The target is a putative acyl carrier protein from Enterobacteriaceae, possibly just one domain of it.

Target sequence: MVNREIVMDYILSCLQDLVENGVEIKPDSDLVNDLGLESIKVMDLLMMLEDRFDISIPINILLNVKPPAQLMETLLPWLENK

The binder is a nanobody, numbered sequentially rather than by an antibody scheme.

Starting sequence: QVQLVESGGGSVQAGGSLRLSCAASGTLDNVLYLGWFRQAPGKEREGVAALEVEDGATYYADSVKGRFTVSLDNAKNTVYLQMNSLKPEDTALYYCAALKVIEDPSGYPMLRFYWGQGTQVTVSA

Predicted structure:
């Protein structure tokens, strides 16, 4: 069974690498408005998630930019099926 | 389902220019983005430039804005990266990438990256 904590920790770690220094990253931070991620950095995040978890990413992540907690919740059903 | 072949890499002095090409075979149907990533020695792969296939909008990493231009020739299914004012920091293996909509076993739309083999760009001081 996929561990929710492992998924959340990885998402936050990826965001730490992608976001400017000094910006606080929380599970409810808005990727664009709070963290300032440009579209190219969102693609970096998707690449990192695909590589780490060996899954395709649900399209609704692109359609609605989500906080890290919602991103984790969106991914979990697909990870549990592995 | 989509195959990507890069070309155009090489060695150039700082201040020079190169143009990378990426020929896509197969269909561009359901490809949302075409673009370029790069990986420098000792660094992680990072996004450089991307183009939305449907409307032609382009996106660039801050480090390359104003110097690099991504474009798509739909008739040839070829995406280009024009790199001007090259710096030693641009030295990397450059990958063409496609982000495509696919279906999971249940028929739900998902996203998947497709990658080329990479082409080396080396910029000497």

The site combines hydrophobic helical residues (target M43, L46, M47, I59, L62 and W78), nearby acids (including D44, E50 and D54) and a loop carrying S56, I57 and P58. All structures and binding outcomes here are computed, not measured. Substitutions are always in the binder, and each variant is compared with the working design, the best so far.

## Variant 1

Which way does affinity move with I102H and F113W, both in CDR3?

Prediction: Upward, and this becomes the working design. H102 hydrogen-bonds to target S56, which isoleucine only grazed. W113 keeps the backbone hydrogen bond to target E50 and its contact with M47, trading L46 for M43. Binder R112 gains a salt bridge to target E50. The added polar contacts may help, but neither substitution is isolated.

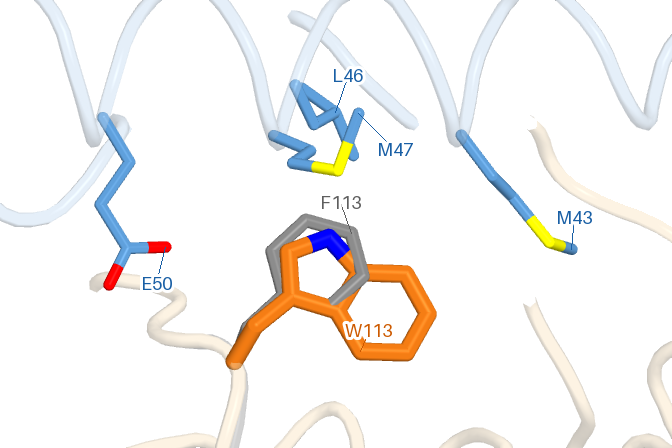
F113W beside target M43, L46, M47 and E50, with the old side chain gray, the new one orange and the target blue. Only one of the repeated predictions is pictured each time, with dashes for its possible hydrogen bonds; the description keeps to bonds found in a majority of the models.

## Variant 2

Would ordering Y33R in CDR1 with P109T in CDR3 give a better binder?

Prediction: No, a far worse one. Y33 rested on target M43 and L62, while P109 lay against target I59 and bonded to its backbone. The variant cannot be placed reliably, leaving the cause open.

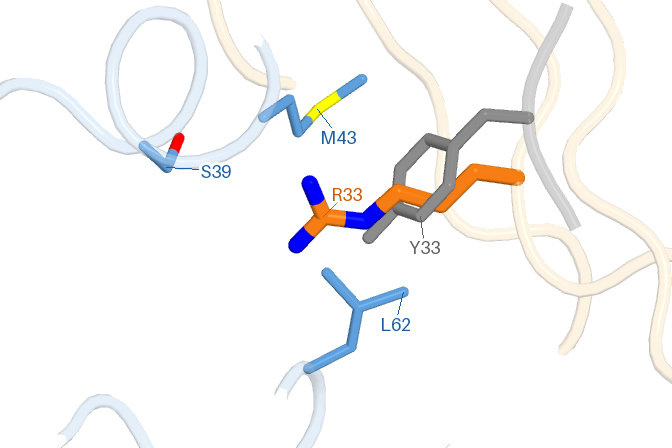
Y33R with target S39, M43 and L62.

## Variant 3

Is the D104F, M110Q variant worse at binding than the working design?

Prediction: Yes, far worse, with no dependable pose. D104 only brushed target W78, but M110 nestled against S56, I57, P58 and W78. Polar glutamine may suit that largely nonpolar pocket poorly.

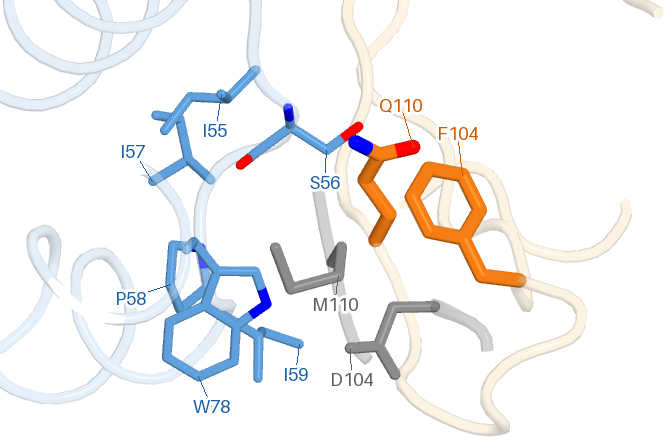
M110Q and D104F laid onto the earlier design's pose, with target I55 through I59 and W78.

## Variant 4

Would D104F with W113L be preferred for engaging the target?

Prediction: No, the working design binds far better. W113 covered target M43 and M47, which a smaller leucine might do less well. The new pose is uncertain, and D104F could also be responsible.

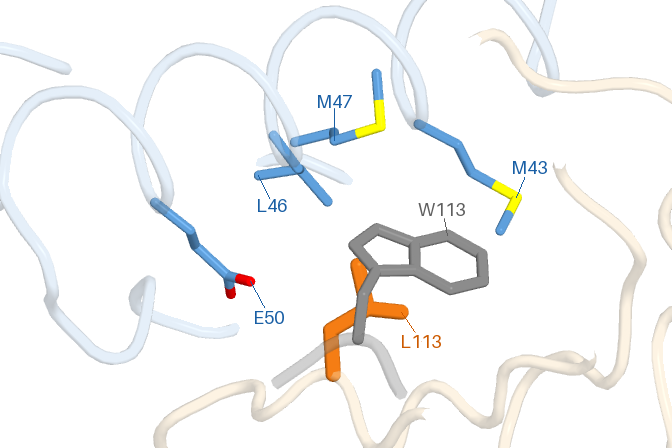
W113L with target M43, L46, M47 and E50.

## Variant 5

Where does affinity go with L99M and P109G in CDR3?

Prediction: Sharply downward. M99 makes fuller contact with target L62. G109 keeps the backbone bond to target I59 but has no side chain to lay against it, and binder H102 loses its bond to target S56. Glycine may loosen the loop.

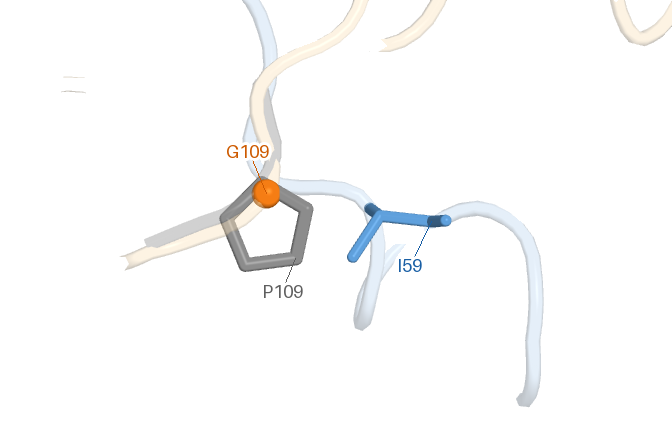
P109G beside target I59.

## Variant 6

Would Y108H with L111Q be an improvement to order?

Prediction: No, it binds far worse, and its placement is unresolved. Y108 leaned on target P58 and W78. L111 bonded backbone to backbone with target I57 and touched I59 and L62. Both replacements are more polar, plausibly a poor match for these surfaces.

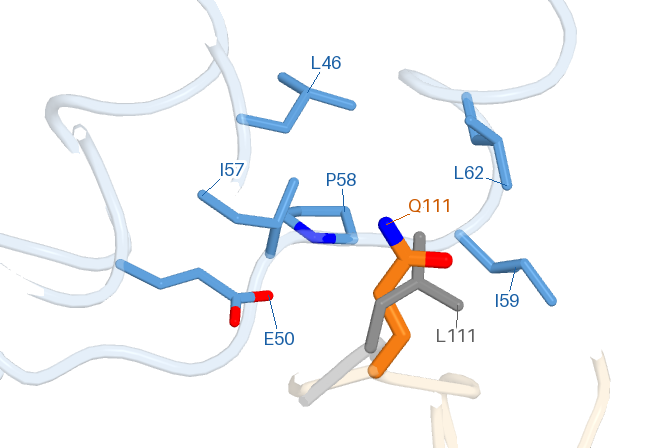
L111Q with target L46, E50, I57, P58, I59 and L62.

## Variant 7

Do Y33L and W113L weaken binding?

Prediction: Yes, greatly. Both remove rings that met target M43, and no trustworthy pose emerges. Hydrophobicity alone may not be enough here.

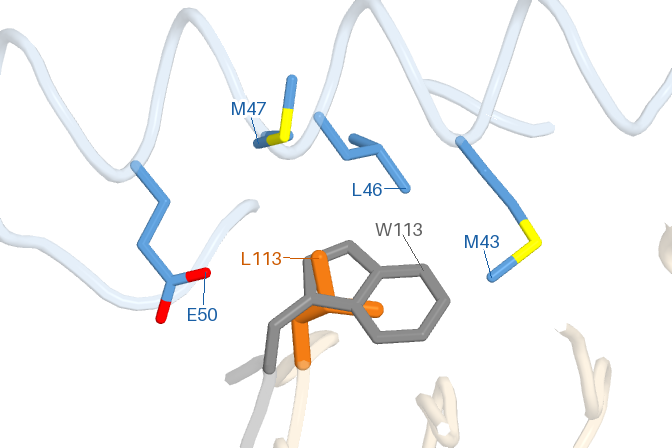
W113L facing target M43, L46, M47 and E50.

## Variant 8

Would Y33F with P109H be the preferred binder?

Prediction: No, the working design is far ahead. F33 keeps target M43 but loses L62. H109 preserves proline's contacts with target I59, while binder Y108 loses target P58. These modest changes do not readily explain so large a drop.

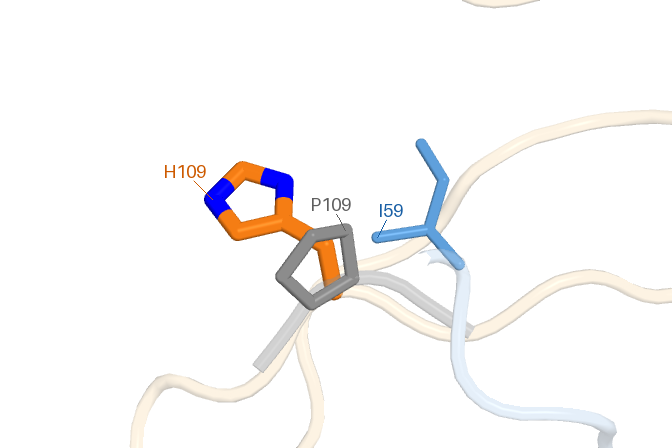
P109H beside target I59.

## Variant 9

How does affinity shift with Y108E and W113L?

Prediction: Steeply downward, without a credible pose. Glutamate replaces a ring beside target P58 and W78, bringing negative charge toward an acidic target. W113L recurs in poor variants, though never alone.

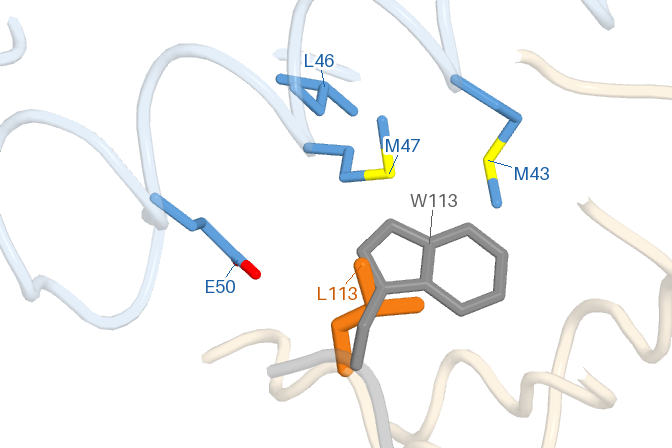
W113L near target M43, L46, M47 and E50.

## Variant 10

Would ordering P109I with R112Y give a stronger binder?

Prediction: No, a far weaker one that cannot be positioned with confidence. P109 met target I59, and R112 formed a salt bridge with target E50. Tyrosine cannot supply that charge, although the change at 109 may matter too.

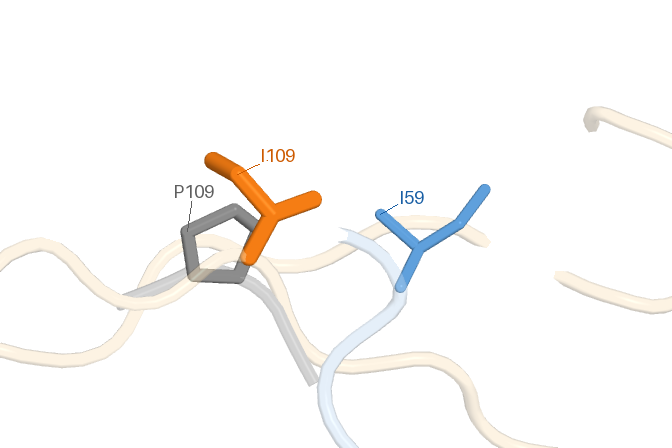
P109I beside target I59.

## Variant 11

Is the Y33R, W113F variant worse at binding?

Prediction: No, it is far better and becomes the working design. R33 still lies against target M43 and L62, presumably using its hydrocarbon stem, and its charge may suit the acidic target. The restored F113 reaches target L46 and E50 as well as M43 and M47, although binder R112 loses its salt bridge. Y33R fared poorly in variant 2, so its context appears to matter.

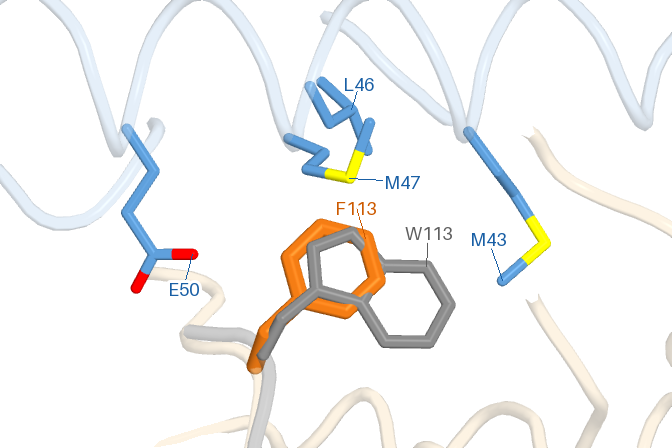
W113F with target M43, L46, M47 and E50.

## Variant 12

Would L111I with R112H be preferred?

Prediction: No, the working design binds better. I111 keeps leucine's contacts and adds packing against target I57. H112 hydrogen-bonds to target E50, which arginine only skimmed. The added contacts do not explain the decline.

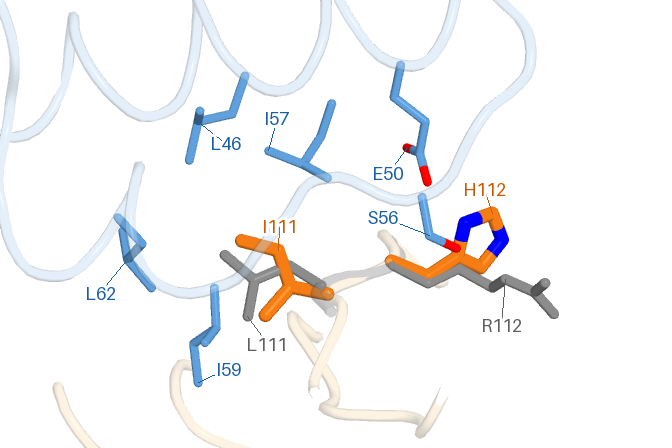
L111I and R112H with target L46, E50, S56, I57, I59 and L62.

## Variant 13

Which direction does affinity take with R33L and Y108F?

Prediction: Far downward. F108 retains target P58 and W78 and adds N60. However, L33 no longer reaches target L62, and binder F113 loses target M43. Lost reach or charge at 33 could contribute, as could the missing hydroxyl at 108.

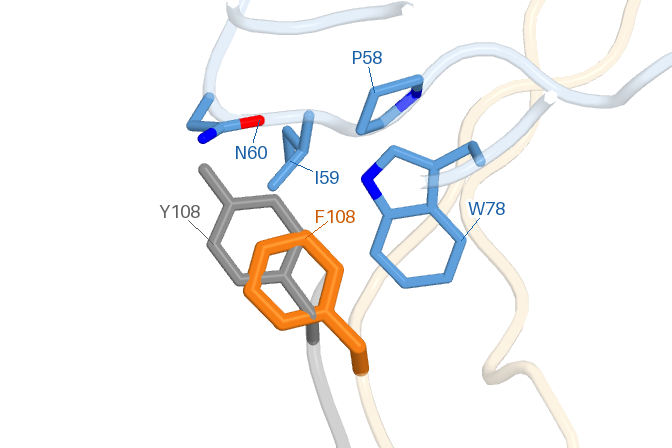
Y108F with target P58, I59, N60 and W78.

## Variant 14

Would ordering H102P with D104F improve binding?

Prediction: No, binding is far worse. H102 bonded to target S56 and D104 rested on target W78, but neither replacement holds a steady contact. Binder R33 also loses target L62. Proline cannot donate a hydrogen bond and may reshape the loop.

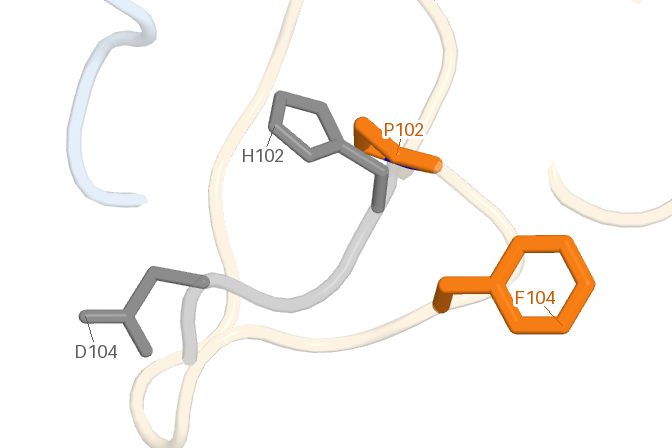
D104F and H102P, with the old binder laid onto the new pose and no target residue close enough to draw.

## Variant 15

Do V101T and P109T make a worse binder?

Prediction: No, a better one, which becomes the working design. T101, like valine, only grazes target I59, and T109 keeps proline's contacts there. Binder Y108 loses target P58, but R112 gains salt bridges to target E50 and D54, perhaps through a shift in the loop. R33 and T109, unfavorable together in variant 2, are accommodated in this background.

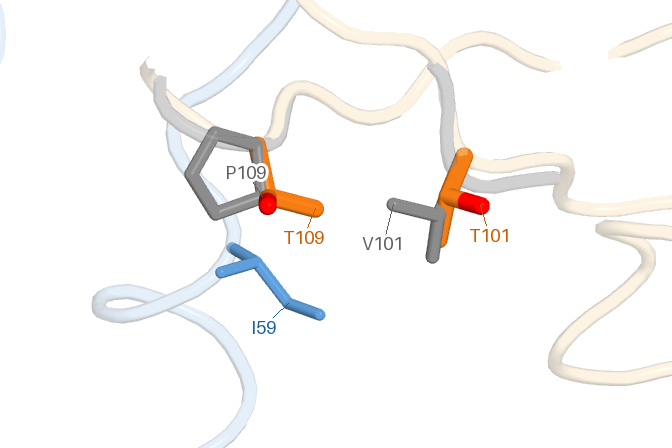
P109T and V101T beside target I59.

## Variant 16

Would R33F with L111V be preferred for engaging the target?

Prediction: No, the working design binds better. F33 keeps target M43 and L62 but lacks the hydrogen bond that R33 now makes to S39. The shorter V111 gains packing against target I57 but loses L62, and binder R112 loses target D54. Any of these losses could contribute.

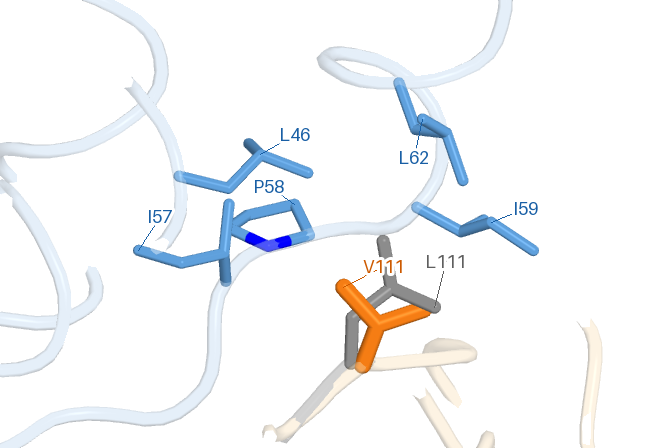
L111V with target L46, I57, P58, I59 and L62.

## Variant 17

Where does affinity move with T109V and M110F?

Prediction: Sharply downward, with no reliable pose. Valine removes a hydroxyl from the residue beside target I59. Phenylalanine's rigid ring may fit less well among target S56, I57, P58 and W78 than flexible methionine did.

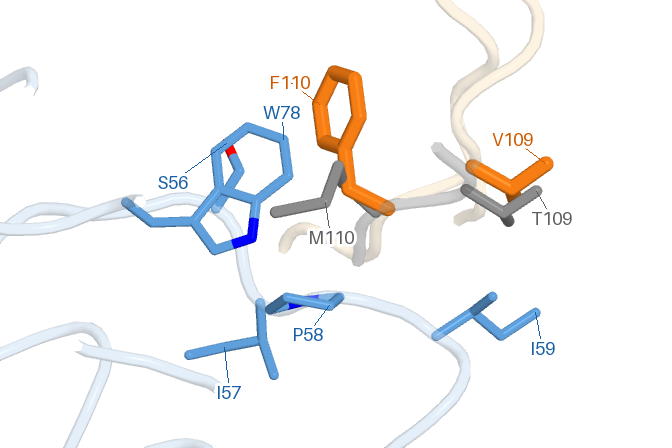
M110F and T109V with target S56 through I59 and W78.

## What the target favors

Variant 15 is the best overall, carrying Y33R, V101T, I102H and P109T. It is predicted to bind far better than the start, with a confidently modelled interface.

Final sequence: QVQLVESGGGSVQAGGSLRLSCAASGTLDNVLRLGWFRQAPGKEREGVAALEVEDGATYYADSVKGRFTVSLDNAKNTVYLQMNSLKPEDTALYYCAALKTHEDPSGYTMLRFYWGQGTQVTVSA

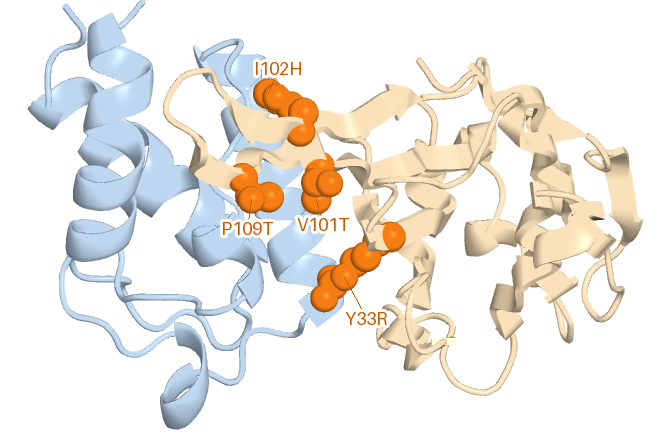
The final complex, with the target pale blue, the binder pale orange and side chains that differ from the start as orange spheres.

The predictions favor a CDR3 whose backbone bonds to target I57 and I59 through binder positions 111 and 109, with threonine or proline at 109. They favor flexible methionine at 110 and tyrosine at 108 against target W78, and leucine at 111 reaching target L62. An aromatic ring at 113 covers target M43 and M47, supported by framework F37.

Around this core, the favored polar partners are R33 for target S39, H102 for target S56, and R112 for target E50 and D54.

The predictions argue against glutamine at 110 or 111, leucine at 33 or 113, phenylalanine at 104 or 110, and replacing R112. Because every variant changes two residues, these preferences are inferences from combinations.